Mutating a minibinder against a NifU family protein

Our target was a bacterial Fe-S cluster assembly protein of the SUF system, from the NifU family: MLDDLYRELILDHYRSPRGAAPLERTDRRAEGQNPLCGDECTVSLRLDGEKVLQVGFRGRGCSISVASGSMMAGEIEGLSLAEVRRLEASVKSMLQGKGRDPSLDLGDLEALEGVARFPVRVKCALLPWTTLLEALSRKDPAGERARVTTEQAGHGPGGAAGGGGGGI

Our starting point was this 64-residue minibinder: NRSERERRERRKWLEWFMRKFEESGGKDPAIIQFALAHLEEMAEEDGDPEAREFYELLKRKRAQ

Modelled complex:
């Protein structure tokens, strides 16, 4: 029953992604792609010092990458960058089956826990987060546009990743 | 580990997808895409024949 509610929440984020509204100003931006499955996304941020004021997320690909990015956009707005990094670490740990920080309220992101049963989908779920961290890193040139990939992020089962990402 | 326990948990996803597909009359693109994202792995990695049959059905439906 709780698992069904989590699946419904993923579906809602896929159907009606958050973070789609234009930003008043873009202070950080990055593009990400998963070359094995073809998922792509863009993360844009408006910041006030160390605080996230607005998040823009655009995703193309599987439902899990879109839903994860939508949840991310909804949860990180209003947070400090330190809080964003803690949240990312907890989400990553949860998706890797290593548990989550019990002191953090993951909100809608809790629904992604079941995705850990699908290793190929874990890469999809992490892509928005990898892209977010890249946007924050201010990579040359000045971090306005940066590109990341999940290709080398410790993903072991190559065949499953290829199958899941075959553009079906 | 990815033993019988994980296969049972993935099976719950299959059952949920099939129920959502039925409830939508087979016509909801979001359900079809969501299900396709998971079914290929179950069909290939778990060798689940029901997941494979449903996966092939959904691929046809998406093409329509």
């Amino acid at each position: 029953m709780l698992d069904d509610l989590y699946r419904e929440l993923i579906l809602d984020h896929y159907r009606s992604p958050r973070g789609a509204a234009p930003l008043e100003r873009t202070d950080r931006r990055a593009e990400g792609q998963n070359p094995l499955c073809g998922d792509e996304c863009t993360v844009s941020l408006r910041l006030d010092g160390e605080k996230v004021l607005q998040v823009g997320f655009r995703g193309r690909g599987c439902s899990i990458s879109v839903a994860s990015g939508s949840m991310m956009a909804g949860e990180i707005e209003g947070l400090s960058l330190a809080e964003v990094r803690r949240l990312e670490a907890s989400v990553k740990s949860m998706l890797q089956g290593k548990g989550r920080d019990p002191s953090l309220d993951l909100g809608d992101l809790e629904a992604l826990e079941g995705v850990a049963r699908f290793p190929v989908r874990v890469k999809c779920a992490l892509l928005p987060w990898t892209t977010l961290l890249e946007a924050l890193s201010r990579k040359d040139p000045a971090g306005e546009r940066a590109r990341v990939t999940t290709e080398q992020a410790g993903h072991g089962p190559g065949g499953a990743a290829g199958g899941g990402g075959g553009g079906i | 580990n990815r033993s019988e326990r994980e296969r049972r948990e993935r099976r719950k996803w299959l059952e949920w997808f099939m129920r959502k597909f039925e409830e939508s009359g087979g016509k909801d693109p979001a359900i079809i895409q969501f299900a396709l994202a998971h079914l290929e792995e179950m069909a290939e990695e778990d060798g689940d024949p029901e997941a494979r049959e449903f996966y092939e059905l959904l691929k046809r439906k998406r093409a329509q």

The binder laid its first two helices across three parts of the target: a helix running through D4, L11 and R15, a short stretch from C62 to I64, and a segment from G114 to R121. All the structures and outcomes here came from computation, not measurement. Each design mutated the current lead, the best binder up to that point.

We began with F to V at position 34 and E to I at position 41, both in helix 2. F34 had rested against the target's I10, L11, S63 and I64, and E41 against its F118 and V120. This was a far poorer predicted binder, and it could not be placed reliably on the target. Shrinking F34 may have left a hydrophobic gap, but either mutation could have been responsible.

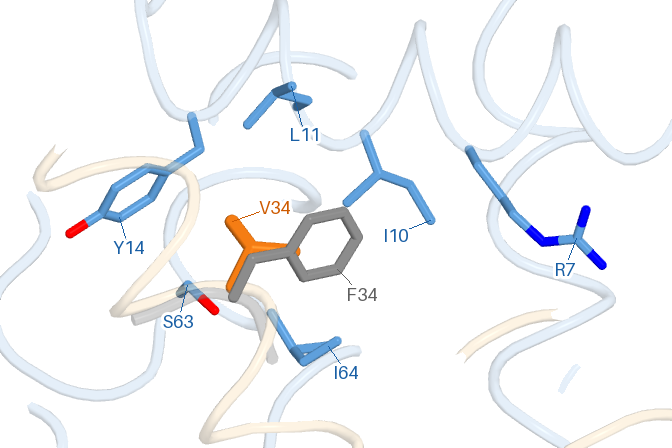
F to V at position 34, with the old side chain gray, the new one orange, and target R7, I10, L11, Y14, S63 and I64 blue. In every panel, a dashed line is a polar contact in that particular model; only those that persist from model to model count as bonds in the text.

Next came M to K at position 18, in helix 1, and I to V at position 31, in helix 2. M18 had no lasting target contact, while I31 touched target L11. The pair was superior by the score and became the current lead. K18 stayed clear of the target and V31 still met L11, so these contacts offered little explanation.

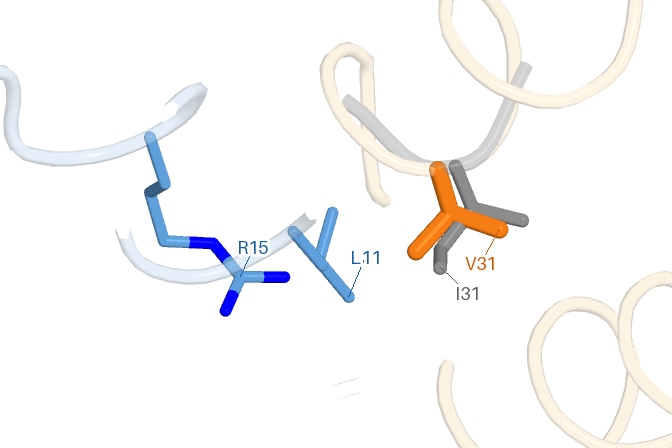
I to V at position 31, beside target L11 and R15.

In helix 1, R to N at position 19 and K to H at position 20 replaced residues that formed salt bridges with target D4 and E8, respectively. The mutations were expected to hurt. N19 let go of D4, while H20 hydrogen-bonded to E8. This acidic patch probably preferred positively charged partners.

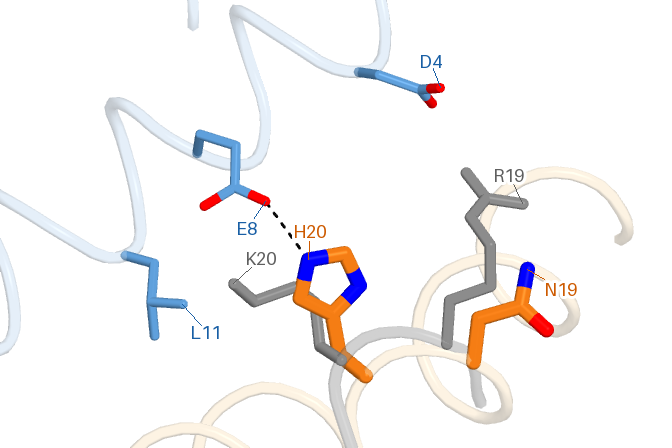
R to N at position 19 and K to H at position 20, with target D4, E8 and L11.

Then we had A to D at position 37, where the alanine lay against target R121 and hydrogen-bonded to it through the binder's backbone. The result was a better predicted binder, and it took over as the current lead. D37 kept that bond, touched target C62, and hydrogen-bonded to both the backbone and side chain of target S63. A short carboxylate apparently suited those hydrogen bond donors.

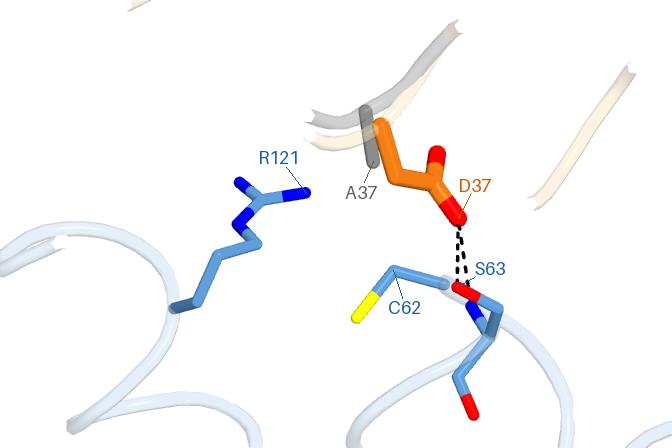
A to D at position 37, among target C62, S63 and R121.

W to L at position 13 altered a helix 1 residue that spanned the target's R7, G114, V115 and F118. By the score, it was far inferior. Leucine retained R7 and F118 but lost G114 and V115, suggesting that this surface called for the broad indole ring.

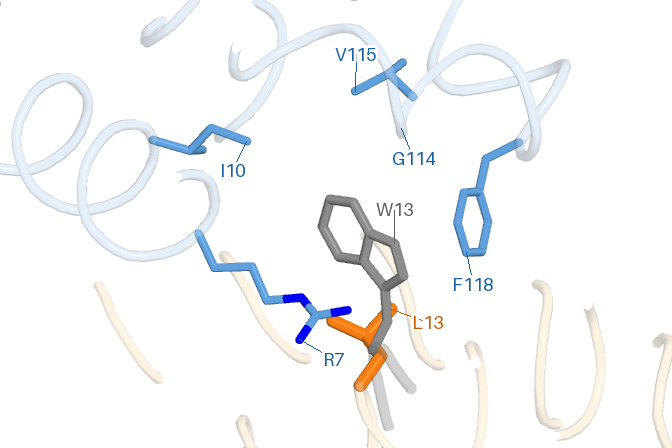
W to L at position 13, facing target R7, I10, G114, V115 and F118.

The following design combined K to E at position 27, in a loop, with L to E at position 57, in helix 3. Neither original residue had a regular partner on the target. Predicted binding was essentially unchanged, and the current lead stood. The glutamates did not engage the target either, which probably explained the indifference.

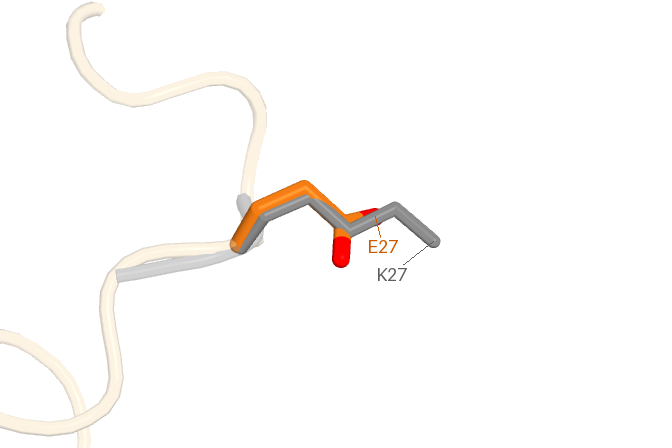
K to E at position 27, with no target residue near enough to draw.

W to Q at position 13 came with H to F at position 38. W13 covered the target from R7 across to F118, and H38, in helix 2, leaned on target I64 and F118. Together they were expected to hurt badly. F38 kept both neighbors, but Q13 reached only R7, and binder R10 lost its hold on target R117. Losing the indole was a plausible cause, though not an isolated one.

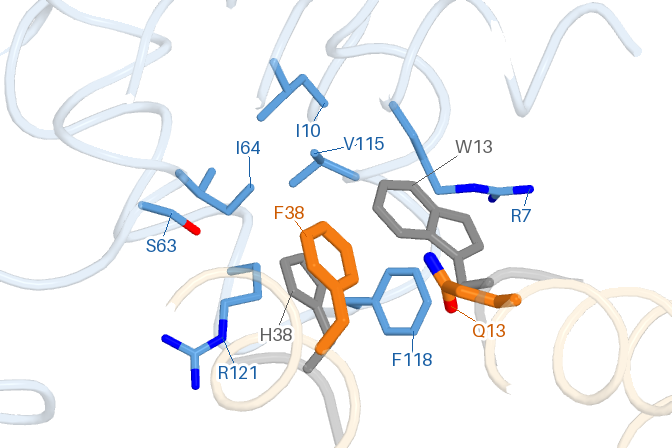
W to Q at position 13 and H to F at position 38, with target R7, I10, S63, I64, V115, F118 and R121.

What about D to E at position 28 with H to R at position 38? The loop residue D28 made a salt bridge to target R15, and H38 sat against target I64 and F118. This design was a much poorer predicted binder, with no trustworthy arrangement of the complex. Arginine near target R121 might have been repelled, or the longer glutamate might have fitted poorly.

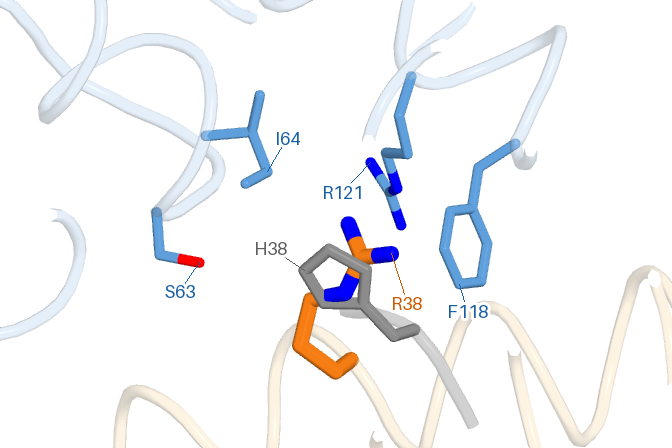
H to R at position 38, near target S63, I64, F118 and R121.

W to L at position 13 returned alongside E to F at position 41. Both old residues touched target F118, with W13 also covering R7, G114 and V115. The combination was far inferior by the score. F41 met target F118 and V120, but L13 held only R7, and binder R10 disengaged from target R117. The added ring evidently could not make up for the missing tryptophan.

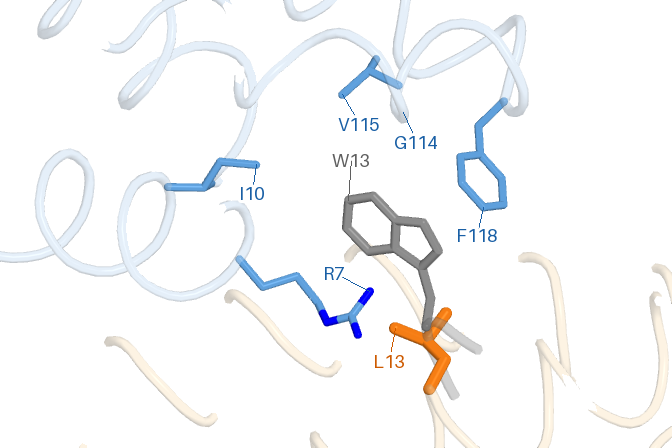
W to L at position 13, shown with target R7, I10, G114, V115 and F118.

L to A at position 39, in helix 2, and R to L at position 52, in helix 3, changed residues with no consistent target contact. They gave a better predicted binder and were both carried forward. Neither new residue met the target, yet binder E41 gained a salt bridge to target R121 and hydrogen bonds to the backbone of V120 and R121. Perhaps altered packing within the binder positioned helix 2 more favorably.

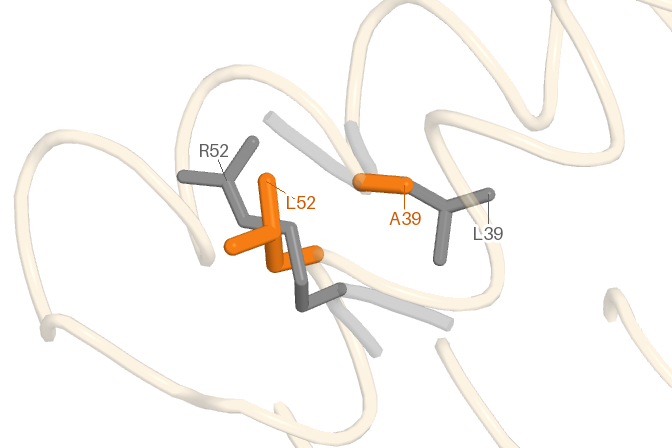
L to A at position 39 and R to L at position 52, with no target residue close enough to show.

Next were R to V at position 10 and E to K at position 41. R10, in helix 1, lay along target R117 and F118 and hydrogen-bonded to the R117 backbone, while E41 made the bonds just described. The pair was expected to hurt greatly. V10 kept only F118, and K41 brought a positive charge beside target R121. Lost bonds and repulsion may both have contributed.

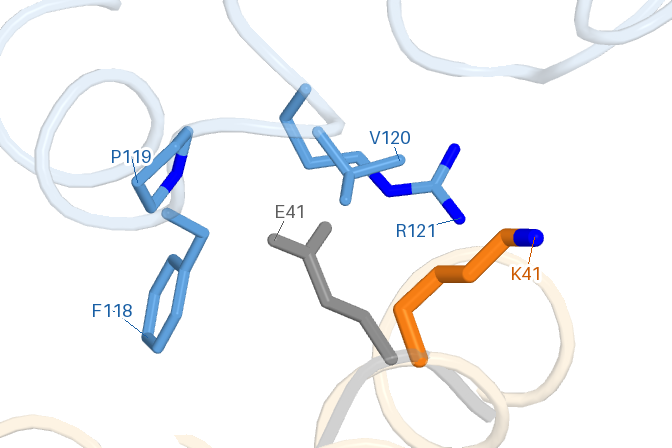
E to K at position 41, beside target F118, P119, V120 and R121.

R to K at position 19 was paired with H to Y at position 38. R19 bridged to target D4, and H38 by now touched target I64, F118 and R121. This was a poorer predicted binder. K19 only grazed D4, while Y38 kept the same neighbors. The lost salt bridge was one suspect, but the bulkier ring was another.

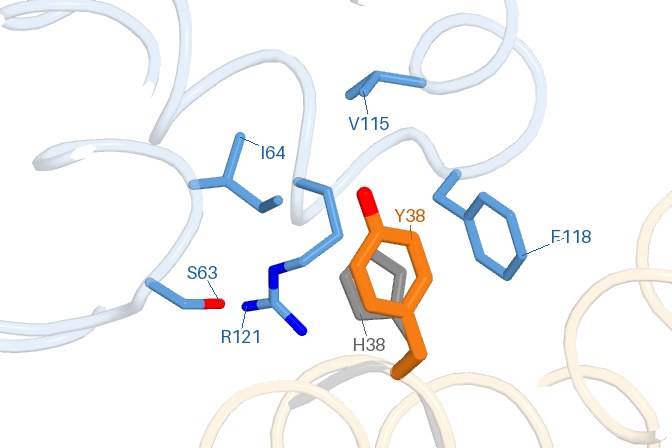
H to Y at position 38, among target S63, I64, V115, F118 and R121.

W to Y at position 16 swapped the helix 1 ring lying across target D4, R7 and E8. By the score it was about level, so the current lead stayed. Tyrosine preserved those contacts and added a hydrogen bond to E8, suggesting that either aromatic could serve.

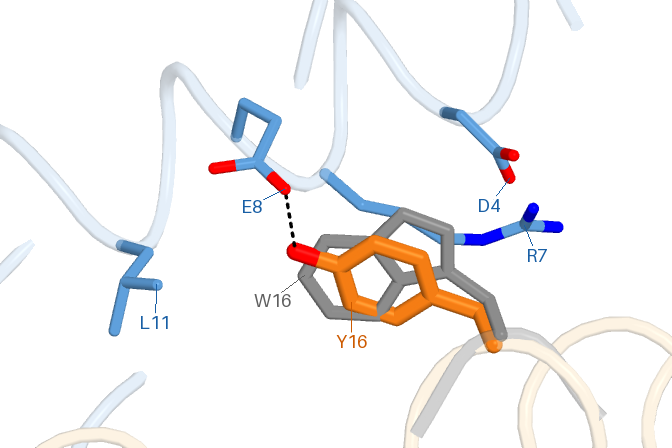
W to Y at position 16, against target D4, R7, E8 and L11.

Then came W to R at position 16 and F to S at position 34. W16 covered target D4, R7 and E8, and F34 met target I10, L11 and S63. The design was far inferior by the score, and its placement on the target was uncertain. Removing both rings probably took away too much packing surface.

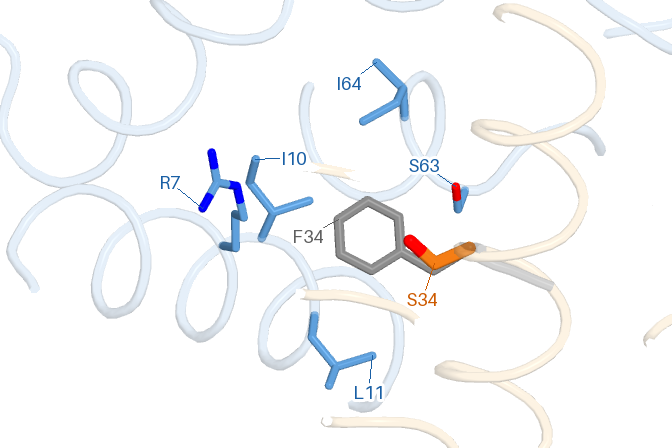
F to S at position 34, overlaid on the earlier design's pose, with target R7, I10, L11, S63 and I64.

Another design made R to K at position 10, facing target R117 and F118, and F to W at position 34, facing target I10, L11 and S63. These mutations were expected to hurt. K10 preserved the arginine's contacts and W34 reached further, to target R7 and I64, but binder D37 lost its bond to the S63 side chain. The larger ring may have crowded that spot.

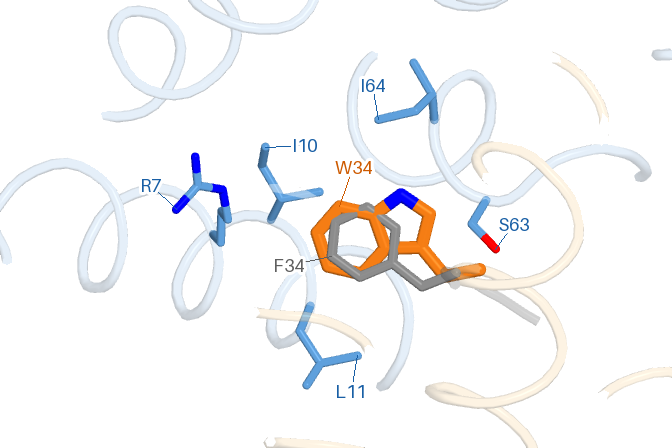
F to W at position 34, with target R7, I10, L11, S63 and I64.

R to E at position 10 reversed the charge of the residue that touched target F118 and bonded to the R117 backbone. A far poorer predicted binder resulted. E10 retained only F118. Although an acid might seem suited to a neighboring arginine, the position probably needed a donor for the backbone carbonyl, which glutamate could not supply.

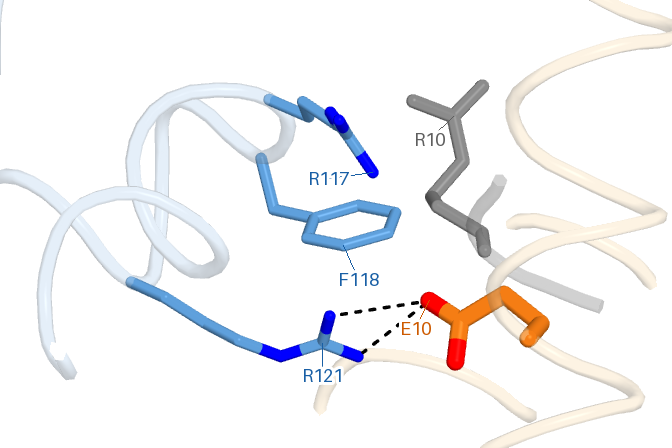
R to E at position 10, near target R117, F118 and R121.

K to R at position 12 changed a helix 1 residue that just brushed target R7. It made no appreciable difference to predicted binding and was not kept. Arginine brushed R7 just as lightly, presumably too peripheral to matter.

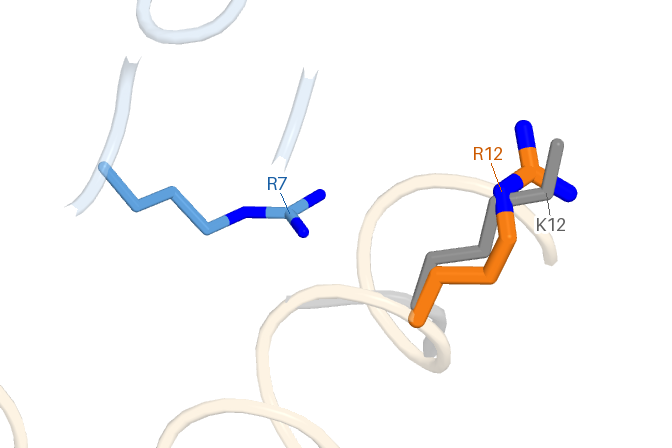
K to R at position 12, beside target R7.

H to Y at position 38 was then made alone, replacing the histidine against target I64, F118 and R121. It was inferior by the score, even with R19 intact. Y38 kept those contacts, but binder E6 lost its salt bridge to target R117, and binder W13 traded target V115 for I10. The bigger ring may have nudged the interface out of position.

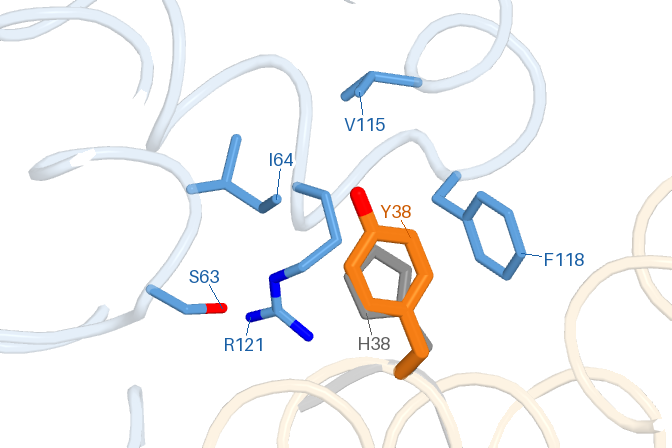
H to Y at position 38, shown with target S63, I64, V115, F118 and R121.

The best design overall carried M to K at position 18, I to V at position 31, A to D at position 37, L to A at position 39 and R to L at position 52. It was a far better predicted binder than the start, with a confidently modelled interface, and its sequence was: NRSERERRERRKWLEWFKRKFEESGGKDPAVIQFALDHAEEMAEEDGDPEALEFYELLKRKRAQ

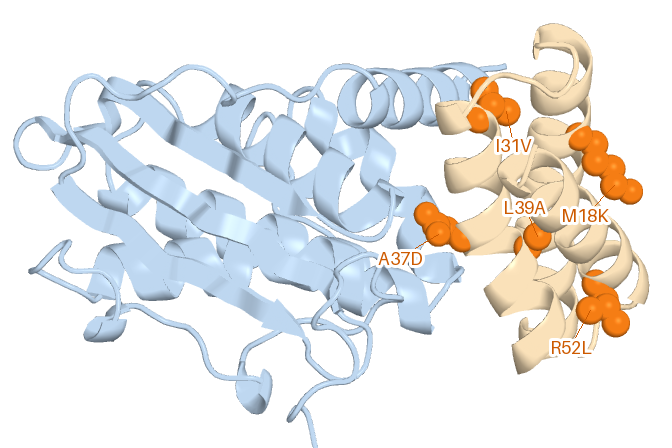
The final complex, with the target pale blue, the binder pale orange, and side chains that differ from the start as orange spheres.

So what did this target want? In binder helix 1, the predictions favored a long, positive hydrogen bond donor at 10, tryptophan at 13, tryptophan or tyrosine at 16, and R19 and K20 opposite the target's D4 and E8. In helix 2, they favored phenylalanine at 34, histidine at 38, and acids at 37 and 41 to engage target S63 and R121. The evidence for 19, 20, 34 and 41 came only from paired mutations.

The predictions went against shrinking W13, an acid at 10 and tyrosine at 38, and against designs that removed the ring at 34 or put a positive charge near target R121. They also favored one pair of mutations outside the interface, so the residues supporting the contact helices deserved attention too.